Researcher: How does a small protein hold on to a surface where positively charged arginines surround a few nonpolar side chains? That is the problem posed by this site on RimI, the ribosomal protein S18 acetylase from Ferrimonas.

The target sequence is: MSPIQLRLARHHDIAAIQSVRLSVTENRLSHPGSVTDTEVLNYLSRRGRGWVCTMEQRVVAFVIANGSDGSIWALYVLPEYEGRGIGKLLLARACRWLFAIGVKAIRLRTDTNSRAHGFYQHLGWQARHRPASGDVTLTLKRRPLPVRYGASRSTCHWSASRL

The starting minibinder, 80 residues long, is: QEFEADKDNLKQNMKKAMELFNELKSLLDEQRAELSEEEIREAREDIVIIFEYLMDFRDDMSPEELAELKRKYAEVAASQ

In silico complex, binder last:
């Protein structure tokens, strides 16, 4: 099986990202016009960060994190590549980035009745409130760092803070 | 709440990231012997991530601030 390669998404990936997004949205999302190249570009700037997974140089999956509000903005895996851990890998990378830049609790929205809800729940994401229909917000909290600390006041916001 | 004005969020995020960078560097410089190998690795990985994020704000830094950030980063890379 060809190796999966993960890398940072760049501006030149926008066409491939949109192609993956539109390939998946044919089953679930209603309208591709709601996500423009400009909107994706904004999240590949200092507002956020994106990663792609490639196989044989083809982008087969991507994730985009919104660094401004601490959320996972988009996570898509081509259906042919589901069940290989790609979604988990991408999600872990985006969450690592969000936690590293200081986000304490990462959020995402998904349909309460979708297969994606089970995926996130299995990975430890939790809902404060699960509606009978529509979107649910799931949260993943940063684990407290086991930091031996004695020098500075600036690590207080990541040490031992439990919500 | 965290979804308020994007400009204010970016400014605050940059400030928090700079503080975290400096704290992690200080931790590696001053308390390395008290850290496990995994904690050192994680701190170094976080420093790389934060540095790359801060570079997106380089035009918001004075030349002196940017040079100092780059110098600190180079020291982390050299120290292993």
């Amino acid at each position: 099986m060809s190796p999966i390669q993960l890398r940072l998404a760049r501006h030149h990936d926008i066409a491939a990202i949109q192609s993956v997004r539109l390939s998946v949205t044919e089953n679930r999302l209603s309208h591709p016009g709601s996500v423009t190249d400009t909107e994706v570009l904004n999240y590949l700037s200092r507002r956020g960060r994106g990663w792609v997974c490639t196989m044989e140089q083809r982008v087969v999956a991507f994730v985009i994190a919104n660094g401004s509000d601490g959320s996972i903005w988009a996570l898509y895996v081509l259906p042919e590549y589901e069940g290989r851990g790609i979604g988990k890998l991408l999600l872990a990378r985006a969450c690592r980035w969000l936690f590293a830049i200081g986000v304490k609790a990462i959020r995402l929205r998904t349909d309460t009745n979708s297969r994606a809800h089970g995926f996130y729940q299995h990975l430890g994401w939790q809902a404060r409130h699960r509606p009978a229909s529509g979107d649910v917000t799931l949260t993943l909290k940063r684990r407290p760092l086991p930091v031996r600390y004695g020098a500075s006041r600036s690590t207080c916001h990541w040490s031992a803070s439990r919500l | 709440q965290e979804f308020e004005a994007d400009k204010d969020n970016l400014k605050q995020n940059m400030k928090k990231a700079m503080e975290l960078f400096n704290e992690l560097k200080s931790l590696l410089d001053e308390q390395r012997a008290e850290l496990s190998e995994e904690e050192i690795r994680e701190a170094r990985e976080d420093i790389v991530i934060i540095f790359e994020y801060l570079m997106d704000f380089r035009d918001d830094m004075s030349p002196e601030e940017l040079a100092e950030l780059k110098r600190k980063y180079a020291e982390v890379a050299a120290s292993q």

Modeller: All the structures and binding effects here come from computational prediction, with no laboratory measurement behind them. The binder meets the site mostly through its first two helices. Each mutant is compared with the template, meaning the best design so far.

Researcher: Does glycine in place of Ile49 make this a better binder?

Modeller: No, it is predicted to make a far worse one. Ile49, in the binder's second helix, rests against the target's Trp97 and Ala100, and with glycine the binder cannot be placed reliably at all. Glycine removes the nonpolar side chain and tends to loosen helices; either could contribute. The template keeps isoleucine.

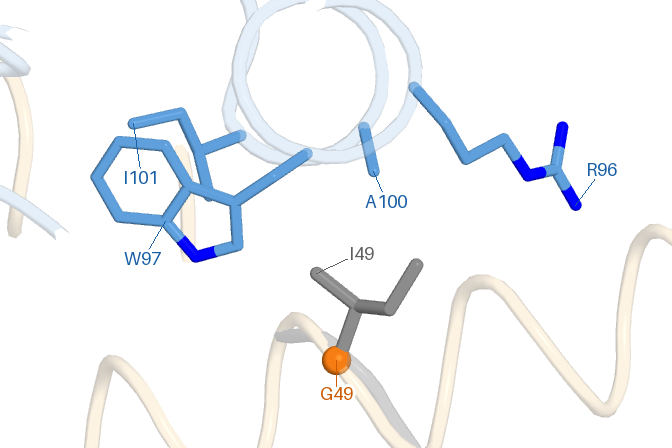
Glycine (orange, new) in place of Ile49 (gray, old), overlaid on the earlier pose, with target Arg96, Trp97, Ala100 and Ile101 in blue. Here and below, any dashes link polar atoms that lie close in one sampled model; the discussion ignores those that don't recur across predictions.

Researcher: Is phenylalanine in place of Glu2 expected to enhance affinity or reduce it?

Modeller: It is expected to do neither. Glu2, in the binder's opening loop, has no stable contact with the target, and the ring only grazes target Asn66. The binder shifts and its Asp56 gains a hydrogen bond to the backbone of target Arg46, without evident benefit. Glu2 stays.

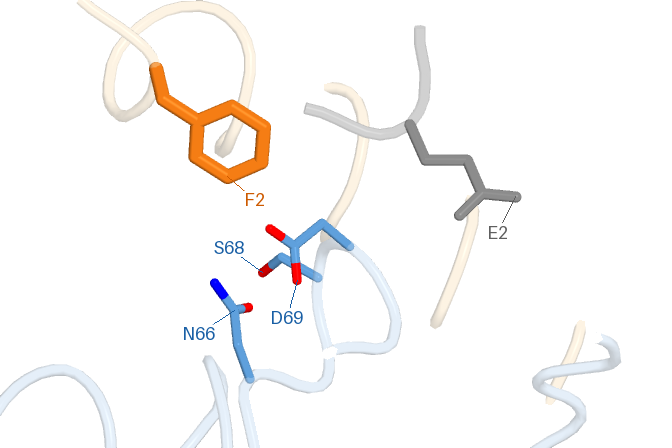
Phenylalanine in place of Glu2, with target Asn66, Ser68 and Asp69.

Researcher: Judge the mutant with leucine in place of Phe3: does binding drop?

Modeller: No, predicted binding holds steady. Neither side chain at this loop position keeps contact with the target, so there is apparently little to lose by removing the ring. The template is unchanged.

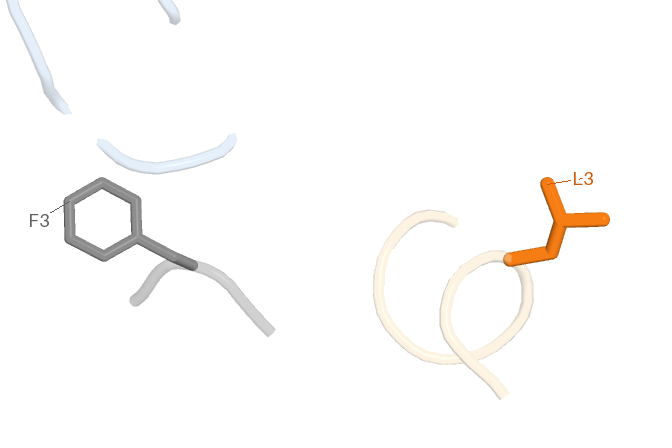
Leucine in place of Phe3, with no target residue near enough to draw.

Researcher: Assume glutamate in place of Asp6. Is binding predicted to drop?

Modeller: No, it is predicted to stay level. From the opening loop, either acid forms a salt bridge with target Arg47 and a hydrogen bond to target Ser68. Glutamate gives up the close packing against Arg47, while binder Ile49 gains contact with target Arg96. Keeping the charge and its partners may be why little changes. Asp6 remains.

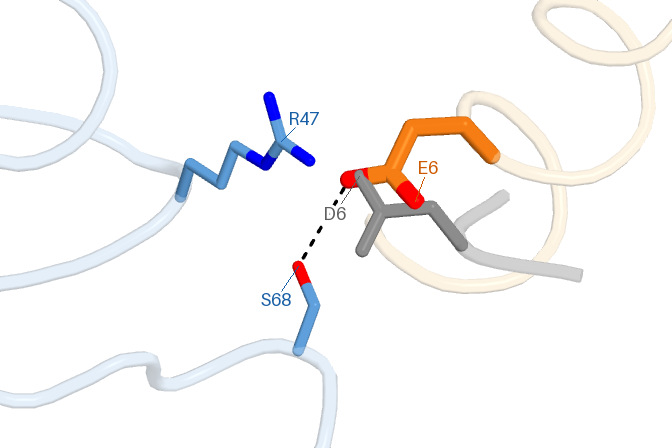
Glutamate in place of Asp6, with target Arg47 and Ser68.

Researcher: Does methionine in place of Gln1 represent an improvement in binding?

Modeller: Yes, a predicted improvement, and this mutant becomes the template. Neither residue, at the very start of the chain, makes a lasting target contact. The pose does move: binder Ile49 meets target Arg96, and binder Asp56 lies against target Ser45 and hydrogen-bonds to the backbone of target Arg46. Some of those contacts also appear in the neutral mutants, so they don't clearly explain the gain.

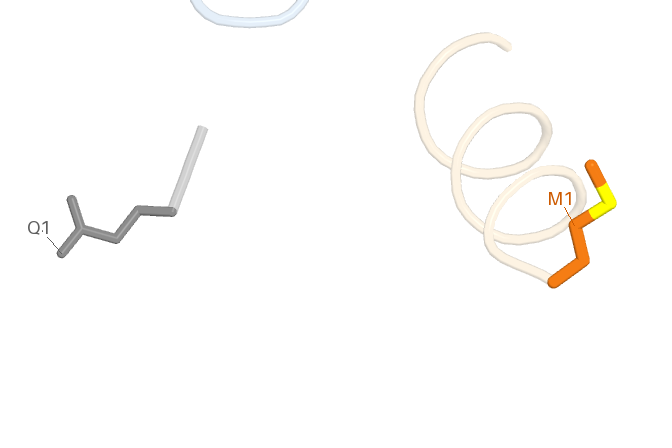
Methionine in place of Gln1, with no target residue close enough to show.

Researcher: Does arginine in place of Leu20 make the binder better?

Modeller: Yes, in the prediction it does, and the swap joins Met1 in the template. Leu20, in the first helix, touches target Ile101. Arginine keeps that contact and reaches target Gly102 too, although its charge comes near that of target Arg142.

As the binder resettles, its Asn13 gains contact with target Gly67 and hydrogen bonds to the target backbone at Arg47 and Ser68. Binder Leu10, Tyr53 and Asp56 lose their packing against target Arg47, Ile101 and Ser45, respectively. The longer reach and new hydrogen bonds may outweigh those losses and any repulsion.

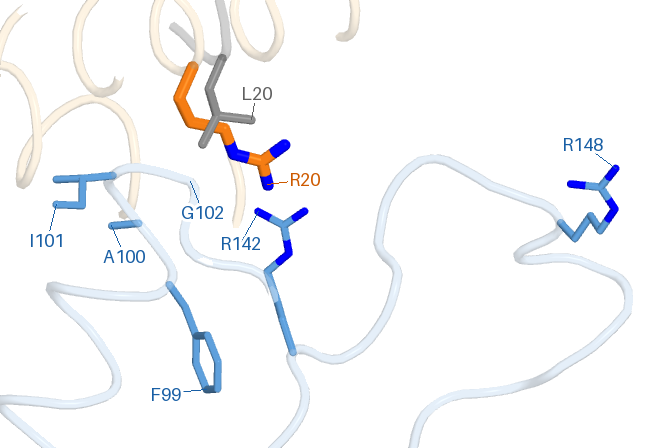
Arginine in place of Leu20, with target residues including Ile101, Gly102 and Arg142.

Researcher: Should we expect lysine in place of Ala77 to raise affinity or lower it?

Modeller: Neither is expected. This position lies in the third helix, where neither residue engages the target, so the added charge probably has little bearing on the interface. Ala77 stays.

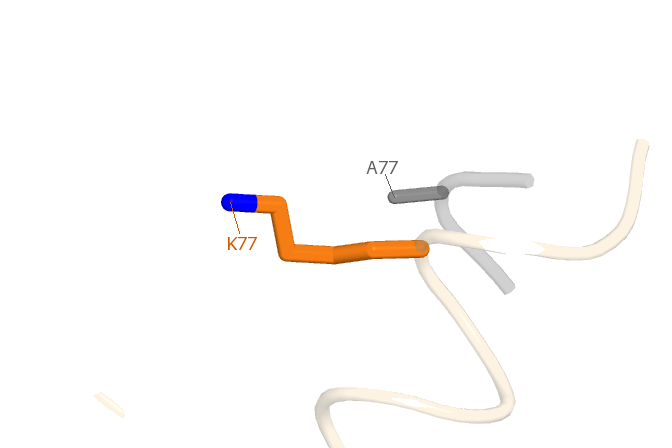
Lysine in place of Ala77, with no target residue in drawing range.

Researcher: Consider aspartate in place of Glu42. Does binding fall?

Modeller: No, computed binding holds steady. In the template, Glu42 of the second helix only brushes target Arg96 and Arg143. Aspartate hydrogen-bonds to Arg96 through its own backbone, which needs no particular side-chain length. Shortening the acid seems to cost little, and the template keeps Glu42.

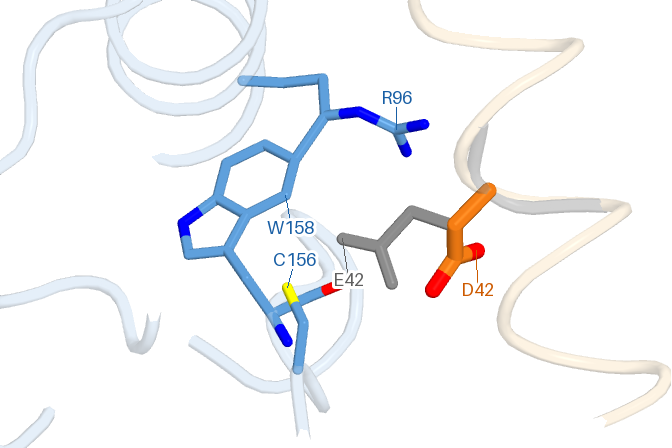
Aspartate in place of Glu42, with target Arg96, Cys156 and Trp158.

Researcher: Suppose tryptophan goes in place of Ile49. Is binding predicted to drop?

Modeller: Yes, it is predicted to drop sharply. Isoleucine fits against target Arg96, Trp97 and Ala100. Tryptophan still touches Arg96 and Trp97 but trades Ala100 for target Arg93, and binder Asn13 loses contacts with target Arg47, Gly67 and Ser68. Since glycine also fares badly, the likely requirement is a nonpolar side chain of moderate size. Ile49 is retained.

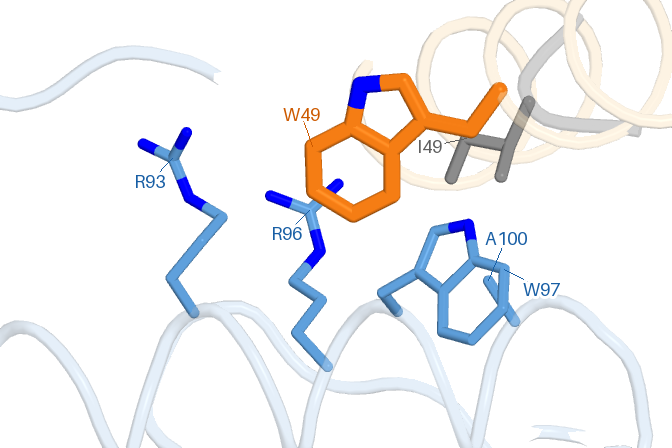
Tryptophan in place of Ile49, with target Arg93, Arg96, Trp97 and Ala100.

Researcher: Is the mutant with serine in place of Asp46 an improvement?

Modeller: No, modelled binding is neither better nor worse. Asp46, in the second helix, forms a salt bridge with target Arg96 and touches target Ala100. Serine keeps only the Ala100 contact, in a shifted pose. That bridge may be worth little overall, as often happens when pairing charges means pulling them away from water. The template keeps Asp46.

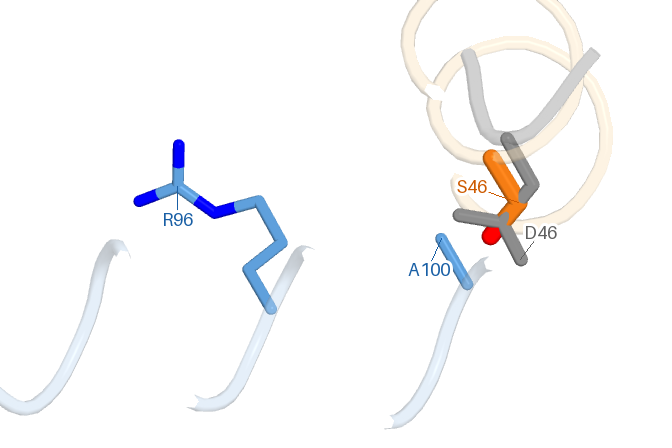
Serine in place of Asp46, with target Arg96 and Ala100.

Researcher: Does threonine in place of Glu34 give a better binder?

Modeller: No, it is predicted to be about the same. Glu34, in the first helix, only skims target Tyr149 in the template. With threonine the pose moves and no persistent contact remains there, which suggests that this light touch contributes little. Glu34 stays.

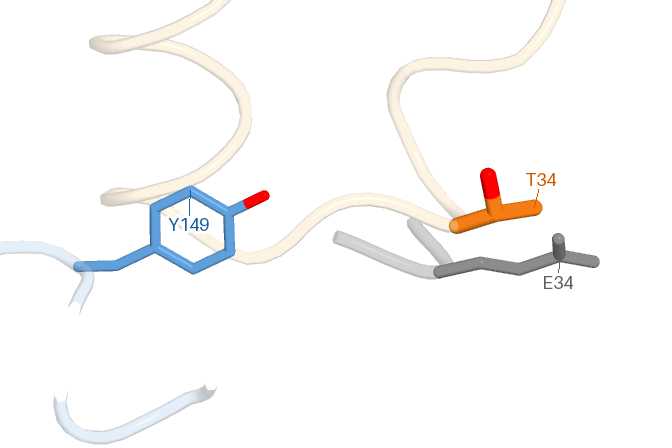
Threonine in place of Glu34, with target Tyr149.

Researcher: Is aspartate in place of Tyr53 expected to strengthen binding or weaken it?

Modeller: It is expected to weaken it greatly. Tyr53, in the second helix, lies against target Arg49 and Trp97. Aspartate still touches Trp97, and it forms both a salt bridge and, through its backbone, a hydrogen bond with Arg49. In the altered pose, binder Glu42 and Asp46 also pair with target Arg142.

However, binder Asn13 loses contacts with target Arg47 and Gly67, and binder Lys16 loses its hydrogen bond to the Gly67 backbone. The added charge pairs apparently cannot replace a broad aromatic ring and the pose it supports. Tyr53 remains in the template.

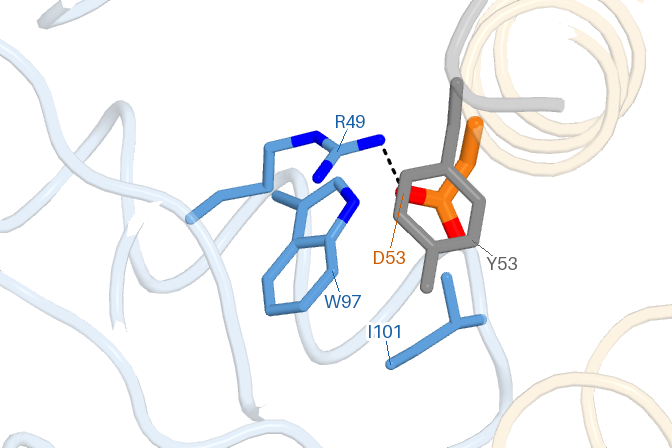
Aspartate in place of Tyr53, with target Arg49, Trp97 and Ile101.

Researcher: Judge arginine in place of Lys7: does binding drop?

Modeller: No, it holds steady in the prediction. Both side chains are long and positive, and from this spot in the first helix both make only glancing contact with target Arg46. The template keeps Lys7.

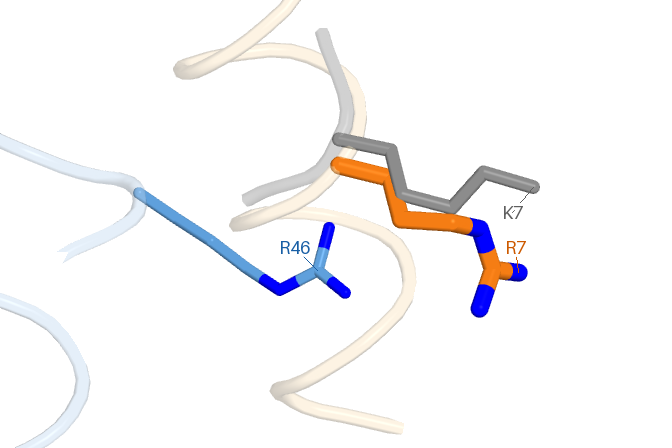
Arginine in place of Lys7, with target Arg46.

Researcher: Assume leucine in place of Ile50. Is binding predicted to fall?

Modeller: No, it is predicted to rise, and the swap enters the template. Ile50, in the second helix, touches target Ala100 and Ile101, whereas leucine touches only Ile101. The binder repositions, so that its Leu10 regains target Arg47 and its Glu42 forms a salt bridge with target Arg142. Binder Asn13 settles against target Ser68, giving up its contact with target Gly67 and its hydrogen bonds to the Arg47 and Ser68 backbone.

Leucine is the same size as isoleucine, but it branches farther from the backbone and generally suits helices better. The gain may come from that shape and the way it seats the helix.

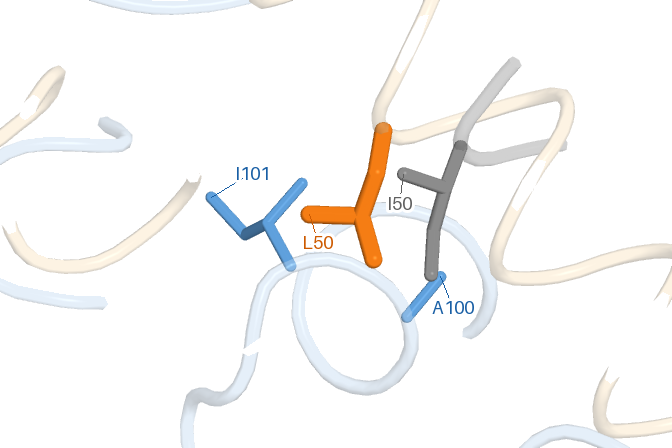
Leucine in place of Ile50, with target Ala100 and Ile101.

Researcher: Does glycine in place of Glu2 improve binding?

Modeller: No, computed binding is neither better nor worse. The pose shifts, but neither residue holds on to the target. Together with the phenylalanine mutant, this suggests a loop position that tolerates very different side chains. Glu2 stays.

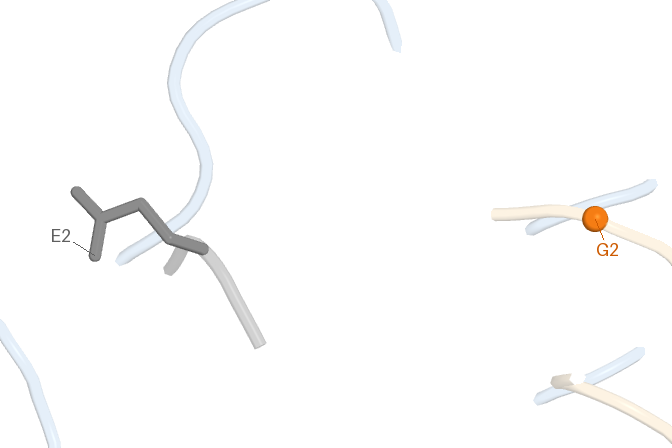
Glycine in place of Glu2, with no target residue near enough to appear.

Researcher: Does aspartate in place of Met1 make this a better binder?

Modeller: No, it is predicted to be much the same, so Met1 is kept. The pose moves, and again neither residue has a stable target partner. Since a small acid does about as well, methionine's advantage over glutamine is hard to attribute to its nonpolar character.

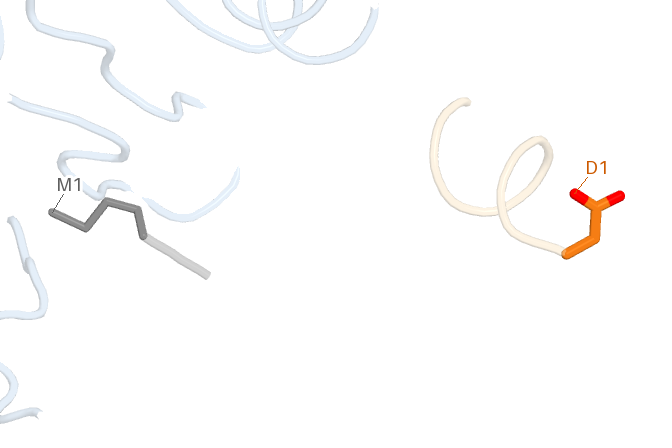
Aspartate in place of Met1, with no target residue close enough to draw.

Researcher: Is histidine in place of Asn9 expected to enhance affinity or reduce it?

Modeller: It is expected to do neither. Both residues just graze target Ser68 from the first helix. Although the pose shifts, the ring finds no new partner, and Asn9 stays.

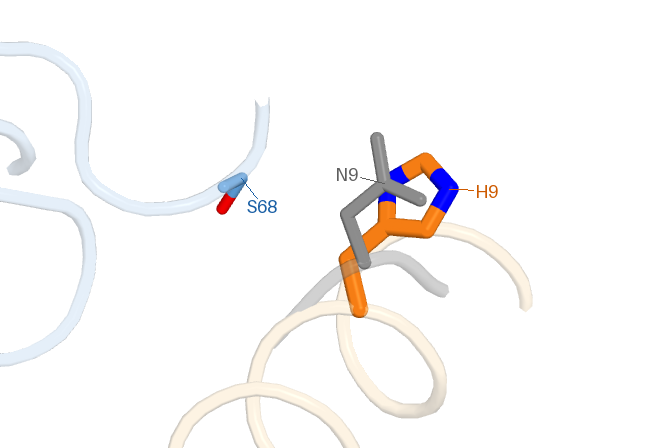
Histidine in place of Asn9, with target Ser68.

Researcher: Which design is best overall?

Modeller: The one with methionine in place of Gln1, arginine in place of Leu20 and leucine in place of Ile50. It is predicted to bind far better than the starting design, and its interface is modelled with confidence.

Its sequence is: MEFEADKDNLKQNMKKAMERFNELKSLLDEQRAELSEEEIREAREDIVILFEYLMDFRDDMSPEELAELKRKYAEVAASQ

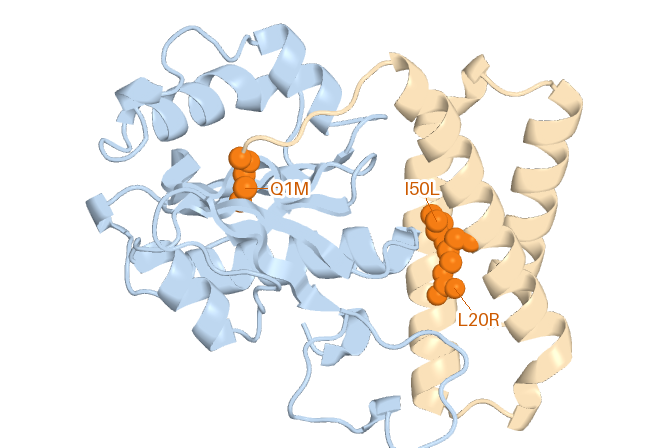
The whole final complex, with the target in pale blue, the binder in pale orange and the side chains that differ from the start as orange spheres.

Researcher: What does this target want from a binder?

Modeller: The predictions favor a helix that covers the target's Trp97, Ala100 and Ile101 with well-fitted side chains: a medium-sized nonpolar one at binder position 49, leucine over isoleucine at 50, and an aromatic tyrosine at 53. From the first helix, they prefer arginine to leucine at 20, lying along target Ile101 and Gly102 despite the positive charge nearby.

Around that center, binder Leu10 and Phe57 lean on target Arg46, and binder Asn13 supplies hydrogen bonds. The binder's acids meet the target's arginines: Glu42 and Asp46 pair with Arg142, Glu45 and Asp46 with Arg96, Asp56 with Arg49, and Asp60 with Arg46. Most of these surrounding positions are not varied here, so their individual worth is uncertain, and serine is tolerated at 46.

Swaps with little or no target contact mostly leave predicted binding level, the gain at position 1 being an unexplained exception. What the predictions disfavor most is removing or greatly enlarging the side chain at 49, or trading the ring at 53 for a small acid, even when that adds salt bridges.